# Reading a nanobody interface on a stress responsive A/B barrel protein

The most distinctive residue of this site is a glutamate on a helix, hydrogen-bonded to both the backbone and the side chain of a serine in the starting nanobody. It belongs to the target, a bacterial stress responsive A/B barrel domain protein. None of these binders has been made or tested, and every structure and binding effect is a prediction.

Target sequence: MVNHIVLLKVRANVRPEVVEGLFGELEALRDKIPGITSFTGGPYSGPEGINKGFTHGFIMRFSDAGARDVYMDHPEHEVVKVRLREVLEAGPESLVAFDFEG

Starting nanobody: QVQLVESGGGLVQAGGSLRLSCAASGYISSIGAIGWYRQAPGKERELVAGISSDGSATYYADSVKGRFTISRDNAKNTVYLQMNSLKPEDTAVYYCAAFRKGSIFWDYWGQGTQVTVSS

This is the structural model for those sequences.
Amino acid sequence: MVNHIVLLKVRANVRPEVVEGLFGELEALRDKIPGITSFTGGPYSGPEGINKGFTHGFIMRFSDAGARDVYMDHPEHEVVKVRLREVLEAGPESLVAFDFEG
Amino acid sequence: QVQLVESGGGLVQAGGSLRLSCAASGYISSIGAIGWYRQAPGKERELVAGISSDGSATYYADSVKGRFTISRDNAKNTVYLQMNSLKPEDTAVYYCAAFRKGSIFWDYWGQGTQVTVSS
């Protein structure tokens, strides 16, 4: 199992339903890309306020690293990334990915 | 380095058609998804359509769905935007932009091509 954790800095003027729709499209990739075993995601809701400016996150799990690698360059994922980019703050600091096995 | 050059813009009557081209050159093996954007004077740039690196997946904004078609000819390193049933509100500068493979950040932008739709 590979856990792919992504944290996002969504721009303040983006409506919540836009992000909800994009996370729904990411979840729907389970039907299009083999080896995605689960998806969960949502807005930051922690009580400590130590989110470092990241407003949303998701976890996508894969059967193995090979399945994760297929997902990374899959055409359906590429098109979702085009739309995901539109809601993020500018620059590479608006997204962090953290992968681990377990 | 990658360069993107748009062409095919111009003046057209409402109801008419135009085909935009986005030609890529340079280190083209690094190019992933390509999007078409438009920006009217005084408005924010908006994503109009997108296409995956292999051309098999596409996206369209609701405002253009059914009228615009994005396609990709990787042998010519060119992406096309076929625009049919044009309306005055489609008037804008149209830009193509490309992600580097493995990235979600637009690394490359063209200079834009003007589309003007007269009523």
């Amino acid at each position: 199992m590979v856990n792919h954790i992504v944290l996002l800095k969504v721009r303040a003027n983006v409506r919540p339903e836009v992000v909800e729709g994009l996370f729904g499209e990411l979840e729907a990739l389970r039907d299009k890309i083999p080896g995605i075993t689960s998806f969960t995601g949502g807005p930051y809701s922690g009580p400590e306020g130590i989110n470092k400016g990241f407003t949303h996150g998701f976890i996508m799990r894969f059967s193995d690293a090979g399945a994760r690698d297929v997902y990374m360059d899959h055409p359906e994922h590429e098109v979702v990334k085009v739309r995901l980019r539109e809601v993020l703050e500018a620059g590479p600091e608006s997204l962090v990915a953290f992968d681990f096995e377990g | 380095q990658v360069q993107l050059v748009e062409s095919g813009g111009g003046l057209v009557q409402a109801g008419g058609s135009l085909r935009l081209s986005c030609a890529a050159s340079g280190y083209i093996s690094s190019i992933g998804a390509i999007g078409w954007y438009r920006q009217a004077p005084g408005k924010e740039r908006e994503l109009v359509a997108g296409i995956s690196s292999d051309g098999s997946a596409t996206y369209y904004a609701d405002s253009v769905k059914g009228r615009f078609t994005i396609s990709r000819d990787n042998a010519k390193n060119t992406v096309y935007l076929q625009m049919n049933s044009l309306k005055p509100e489609d008037t804008a500068v149209y830009y193509c932009a490309a992600f580097r493979k493995g990235s979600i950040f637009w690394d490359y932008w063209g200079q834009g091509t003007q589309v003007t739709v007269s009523s």

Numbering runs sequentially along each chain and follows no antibody scheme. The glutamate is target E78, and its partner is binder S53 in CDR2. Nearby, binder S52, D54 and A57 gather around target P75, while framework residues Y37 and L47 meet the helix farther along, near target E86. CDR3 covers target K81, V82 and R85 and reaches out to target G91, P92 and L95.

Each variant is compared with the parent sequence, meaning the best design so far. Its mutations carry forward only if it improves on that parent.

## CDR2 and CDR3 along the target helix

With S56A+Y59R, predicted binding deteriorates. Binder Y59 lies against target R83, whereas the arginine forms salt bridges with target E25 and E76, touches target V79 and comes close to the like charge of target K32. Binder position 56 loses its faint contact with target P75. In the framework, E44 gains a salt bridge to target R11 and a hydrogen bond to target N13, but binder Y37 loses its hydrogen bond to target E86. The new charge pairs may come at the price of a shifted fit.

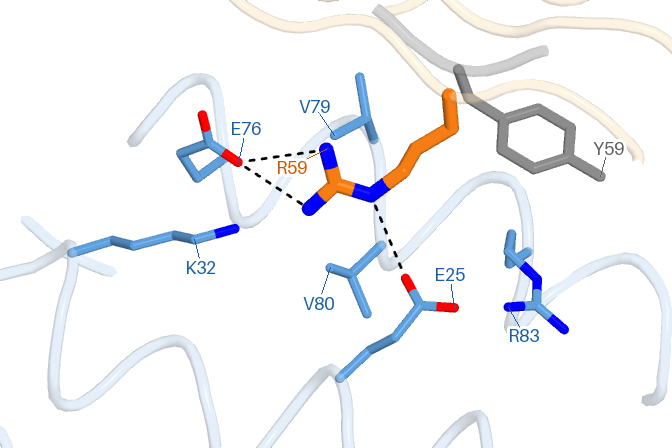
Y59R is shown with target E25, K32, E76, V79 and R83, with the old side chain in gray, the new one in orange and target residues in blue. Throughout, dashed lines are the polar contacts of just the one model drawn; the text counts only contacts that most of the models share.

S52W+W106R is predicted to be severely detrimental to binding. In the parent, binder S52 rests on target P75 and binder W106 on target V82. The variant has no reliable modelled arrangement, so there are no new contacts to read. Tryptophan may crowd the proline, and arginine may be a poor partner for a nonpolar valine, but the two effects cannot be separated.

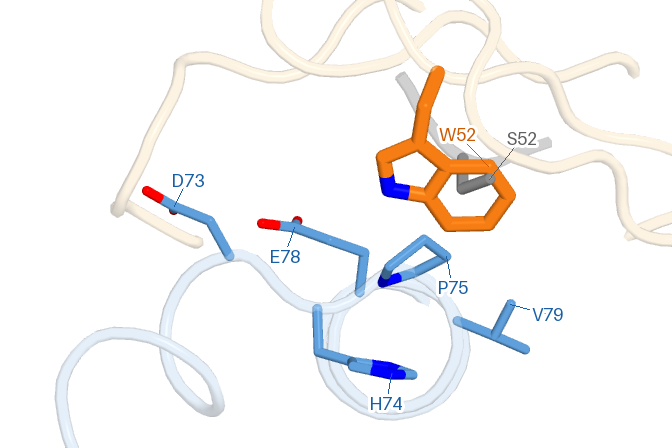
S52W is shown with target D73, H74, P75, E78 and V79.

In the K101R variant, the modelled bond with the target is about as strong as in the parent sequence. Neither side chain at this CDR3 position makes a lasting target contact, and both are positive, which plausibly explains the indifference. The parent keeps its lysine.

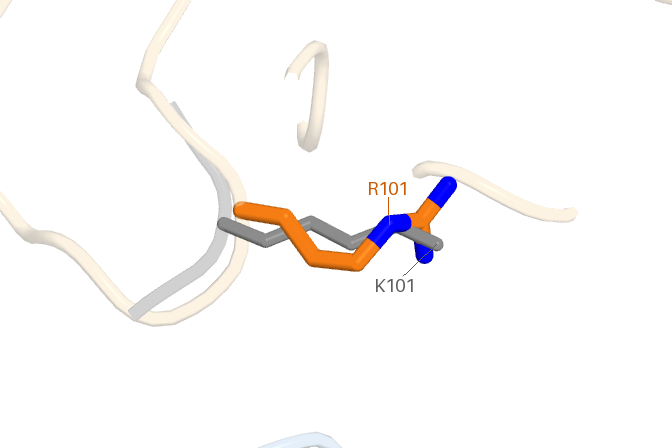
K101R is shown with no target residue close enough to draw.

After I28T+F105Q, predicted binding improves. Binder F105 lays its ring against target R85, G91 and P92, and glutamine replaces that packing with a hydrogen bond to target R85. An amide oxygen is a natural acceptor for arginine, so a polar residue may suit this spot better. Position 28 in CDR1 has no persistent contact before or after, although this pair alone cannot apportion the gain. Both mutations enter the parent sequence.

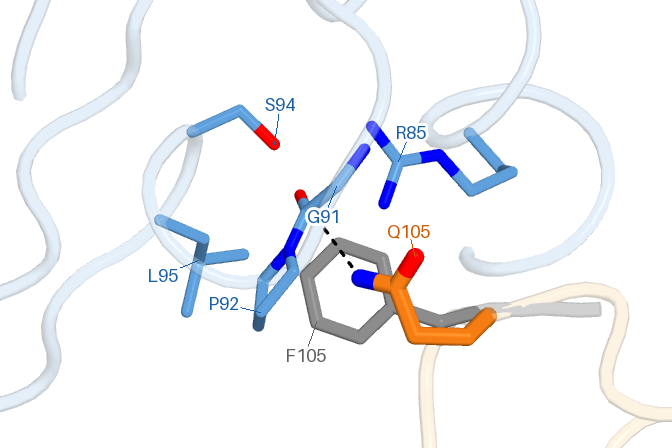
F105Q is shown with target R85, G91, P92, S94 and L95.

## Small residues facing target P75 to K81

S52G+S53A is strongly detrimental to computed binding. Alanine at binder position 53 keeps the backbone hydrogen bond to target E78 but has no hydroxyl for the side-chain bond. Glycine at 52 only grazes target P75, E78 and V79, where serine sits firmly against the proline. Either loss could matter, and glycine may also loosen the loop.

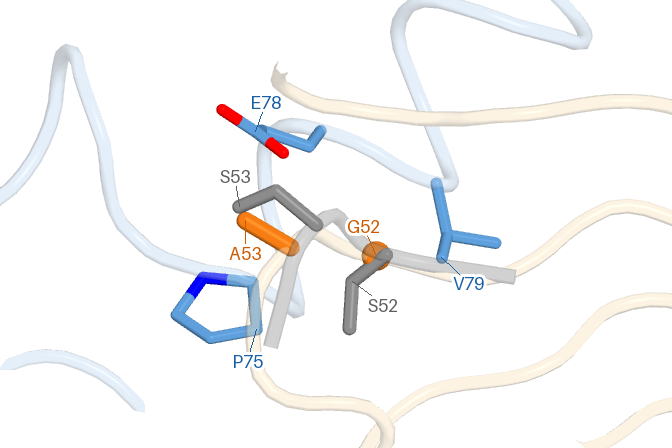
S52G+S53A is shown with target P75, E78 and V79.

In the G32L+G102A variant, binding is expected to be weaker than in the parent sequence. Binder G32 and G102 lightly brush target E78 and K81, respectively, and neither replacement holds a steady contact. CDR3 also rearranges: binder K101 gains a salt bridge to target D73 and a backbone hydrogen bond to target K81, while binder S103 loses its backbone bond to that lysine and binder I104 comes away from target K81 and L84. Binder S52 picks up packing against target E78. The glycines may allow loop shapes that larger residues disturb.

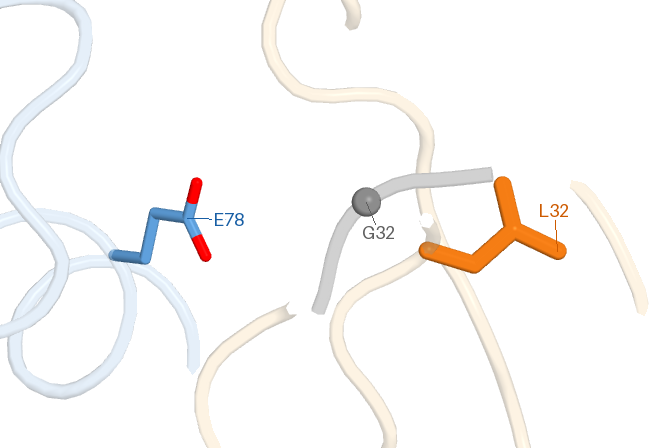
G32L is shown with target E78.

After A57P, predicted binding remains comparable. Proline sits against target P75, E76 and V79 just as alanine does, so this spot appears to accept either compact nonpolar residue. Binder G102 gains a backbone hydrogen bond to target D73 without evident benefit, and the parent keeps A57.

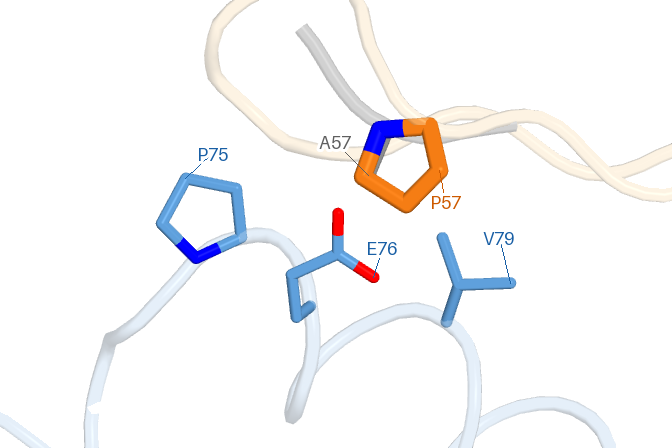
A57P is shown with target P75, E76 and V79.

For modelled binding, T58R is essentially neutral. Threonine and arginine both only skim target V79. The added positive charge finds no partner, which is probably why such a large chemical change does so little.

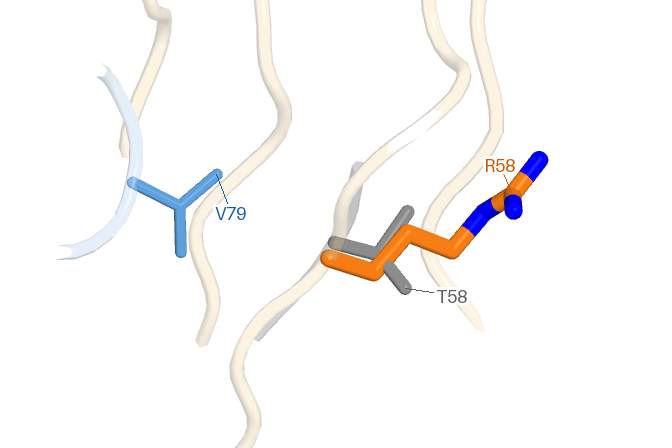
T58R is shown with target V79.

In the S56Y+G102E variant, the predicted bond with the target is weaker than in the parent sequence. Tyrosine loses the marginal contact that binder S56 has with target P75. Glutamate at 102 could in principle pair with target K81, but it stays at the fringe of that residue and forms no salt bridge. Binder A33 gains packing against target E78. These contacts do not clearly explain the loss, although both positions have now been changed in other unfavorable pairs.

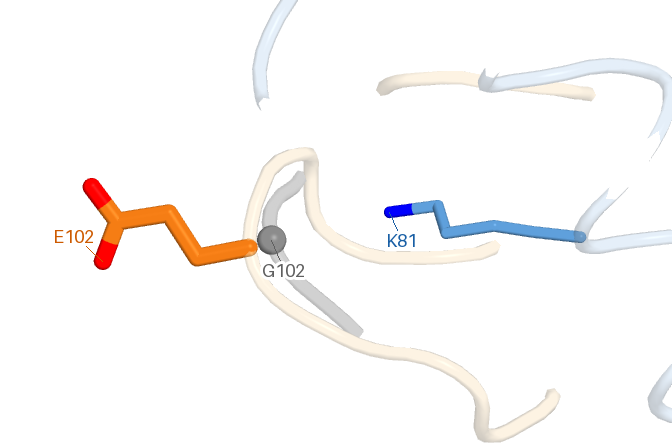
G102E is shown with target K81.

## The CDR3 base and the contacts around target E78 and K81

With D107E, computed binding improves. This residue lies at the base of CDR3, and neither aspartate nor glutamate keeps a contact with the target, so the contacts offer no explanation. The extra methylene preserves the charge and might alter how the loop is supported, but that is conjecture. E107 joins T28 and Q105 in the parent sequence.

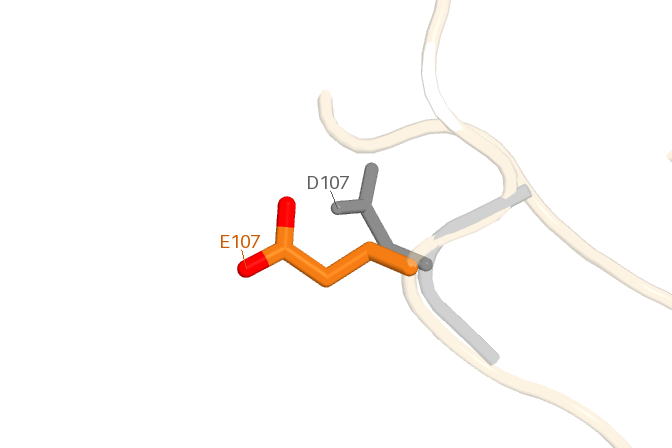
D107E is shown with no target residue near enough to draw.

A33H+S53H is predicted to be highly detrimental. Binder A33 only brushes target E78 and V82, while histidine presses against both and against target V79. Binder H53 retains the backbone and side-chain hydrogen bonds to target E78 and adds packing on that residue and target P75. More contact is therefore no guarantee of a better design. One reading is that two rings crowd a space suited to small residues, or bury the glutamate unfavorably.

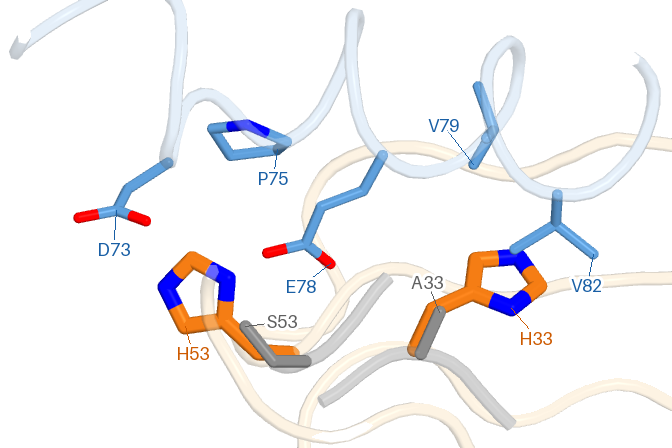
A33H+S53H is shown with target D73, P75, E78, V79 and V82.

In the D54S+S103D variant, modelled binding is far weaker than in the parent sequence. Serine at 54 barely reaches target P75, against which the aspartate rests. Aspartate at 103 loses serine's backbone hydrogen bond to target K81 and forms no salt bridge in return. Hydrogen bonds also vanish from binder I104 and Q105 to target R85, and from binder Y37 to target E86, although binder L47 gains contact with target R83. The disturbance seems to spread along the helix.

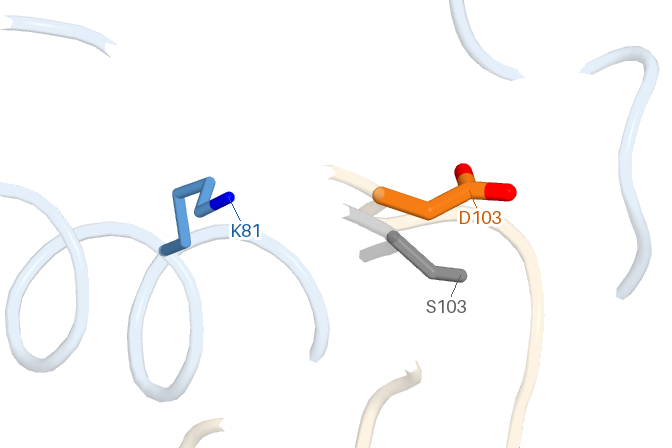
S103D is shown with target K81.

After S52T+Y59F, predicted binding deteriorates sharply. Binder S52 fits against target P75 and E78 in this parent, but threonine makes only glancing contacts there and at target V79. Without its hydroxyl, the ring at binder position 59 moves from target R83 to V82. Binder Y37, L47 and A57 lose their packing against target E86, V82 and P75, respectively, while binder G102 gains a backbone hydrogen bond to target D73. Adding a methyl and removing a hydroxyl is apparently enough to reseat the nanobody.

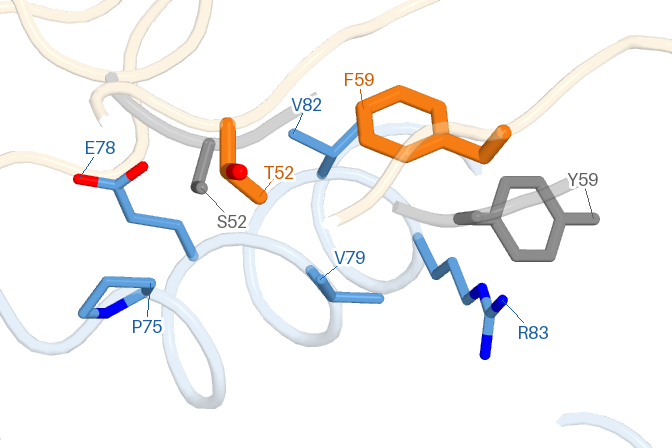
S52T+Y59F is shown with target P75, E78, V79, V82 and R83.

## The helix face from target E78 to R85

The reversion Q105F is detrimental to predicted binding. Phenylalanine spreads over target R85, G91, P92 and L95, and binder L47 gains contact with target R83, but glutamine's hydrogen bond to target R85 is gone. Because binder T28 stays in place, this variant isolates position 105. Glutamine is preferred here, probably because its hydrogen bond is worth more than the ring's broader packing.

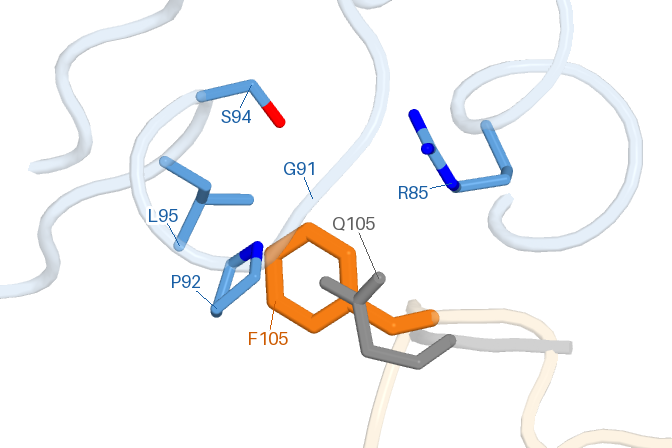
Q105F is shown with target R85, G91, P92, S94 and L95.

In the S53G+F99L variant, the computed bond with the target is much weaker than in the parent sequence. Glycine keeps only the backbone hydrogen bond to target E78. Binder F99 lies across target K81, V82 and R85, where a ring can cover the valine and the aliphatic stems of the charged residues, whereas leucine scarcely reaches the first two. Binder I104 also loses its backbone bond to target R85. New contacts from binder L47 to target R83 and from binder Q105 to the backbone of target G91 do not compensate, and either mutation could be responsible.

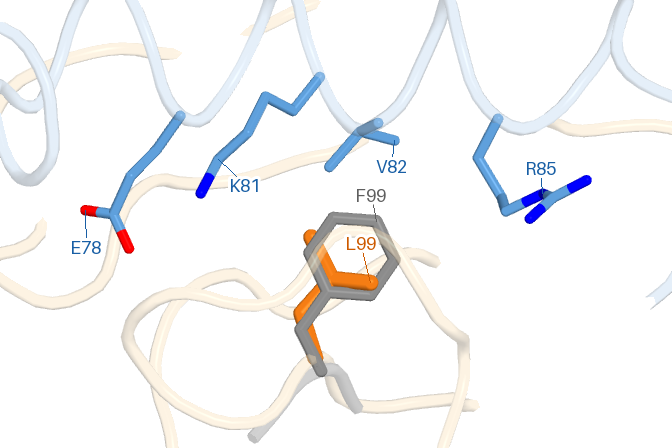
F99L is shown with target E78, K81, V82 and R85.

With S53V alone, predicted binding falls steeply. Valine keeps the backbone hydrogen bond to target E78, but puts a branched hydrocarbon against the glutamate where serine offers a hydroxyl. This isolates position 53 and suggests that it needs a small hydrogen-bond donor. That reading also fits the paired variants, since alanine and glycine lack the side-chain donor and histidine supplies one with far more bulk.

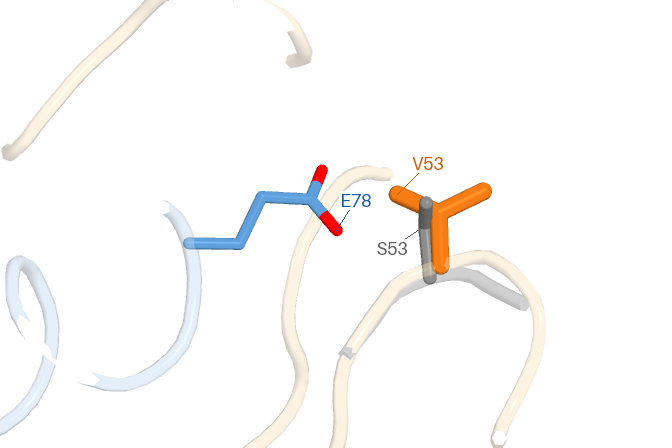
S53V is shown with target E78.

K101R+W106I is beneficial for predicted binding. Binder W106 contacts target V82 and R85 in this parent, and isoleucine keeps only the contact with the arginine. Binder position 101 still has no steady partner. Binder L47 gains packing against target R83, while binder Y37 loses its hydrogen bond to target E86, and binder F99 and S103 lose their contacts with target K81. These changes do not readily explain the gain. The neutral result for K101R alone points toward W106I, but it comes from a different parent, so the attribution is tentative. Both mutations are kept.

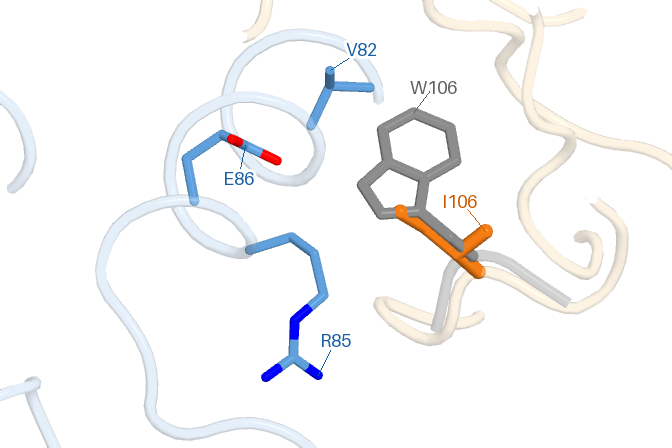
W106I is shown with target V82, R85 and E86.

## The interface as a whole

The best design is I28T+K101R+F105Q+W106I+D107E. It is predicted to bind far better than the starting nanobody, and its interface is modelled with confidence.

Final sequence: QVQLVESGGGLVQAGGSLRLSCAASGYTSSIGAIGWYRQAPGKERELVAGISSDGSATYYADSVKGRFTISRDNAKNTVYLQMNSLKPEDTAVYYCAAFRRGSIQIEYWGQGTQVTVSS

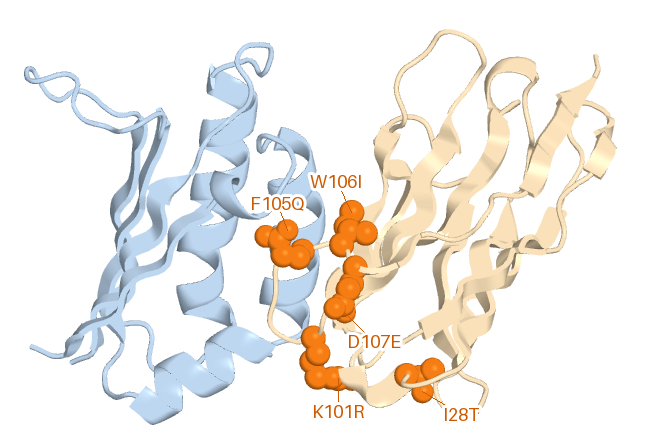
The final complex is shown with the target in pale blue, the binder in pale orange and the side chains that differ from the start as orange spheres.

Around target P75 and E78, the predictions favor a compact CDR2. The clearest preference is for the small hydroxyl of binder S53, with S52, D54 and A57 fitting around the target proline. Farther along the helix, they favor keeping aromatic and aliphatic cover: binder Y59 on target R83, binder Y37 on target E86, binder L47 across target V82, R83 and E86, and binder F99 on target V82 and R85. Support for these rests on contacts or paired mutations.

Around target R85, the favored arrangement is a hydrogen-bonding glutamine at binder position 105 between nonpolar I104 and I106, with I104 also reaching target K81, L84 and L95. Glutamate is preferred to aspartate at binder position 107, for reasons the contacts do not reveal.

The predictions argue against valine at binder position 53 and phenylalanine at 105. With the less certain evidence of paired mutations, they also discourage resizing binder S52, adding bulk near target E78, replacing binder Y59 or G102, and placing acidic residues at 102 or 103 merely because target K81 is nearby.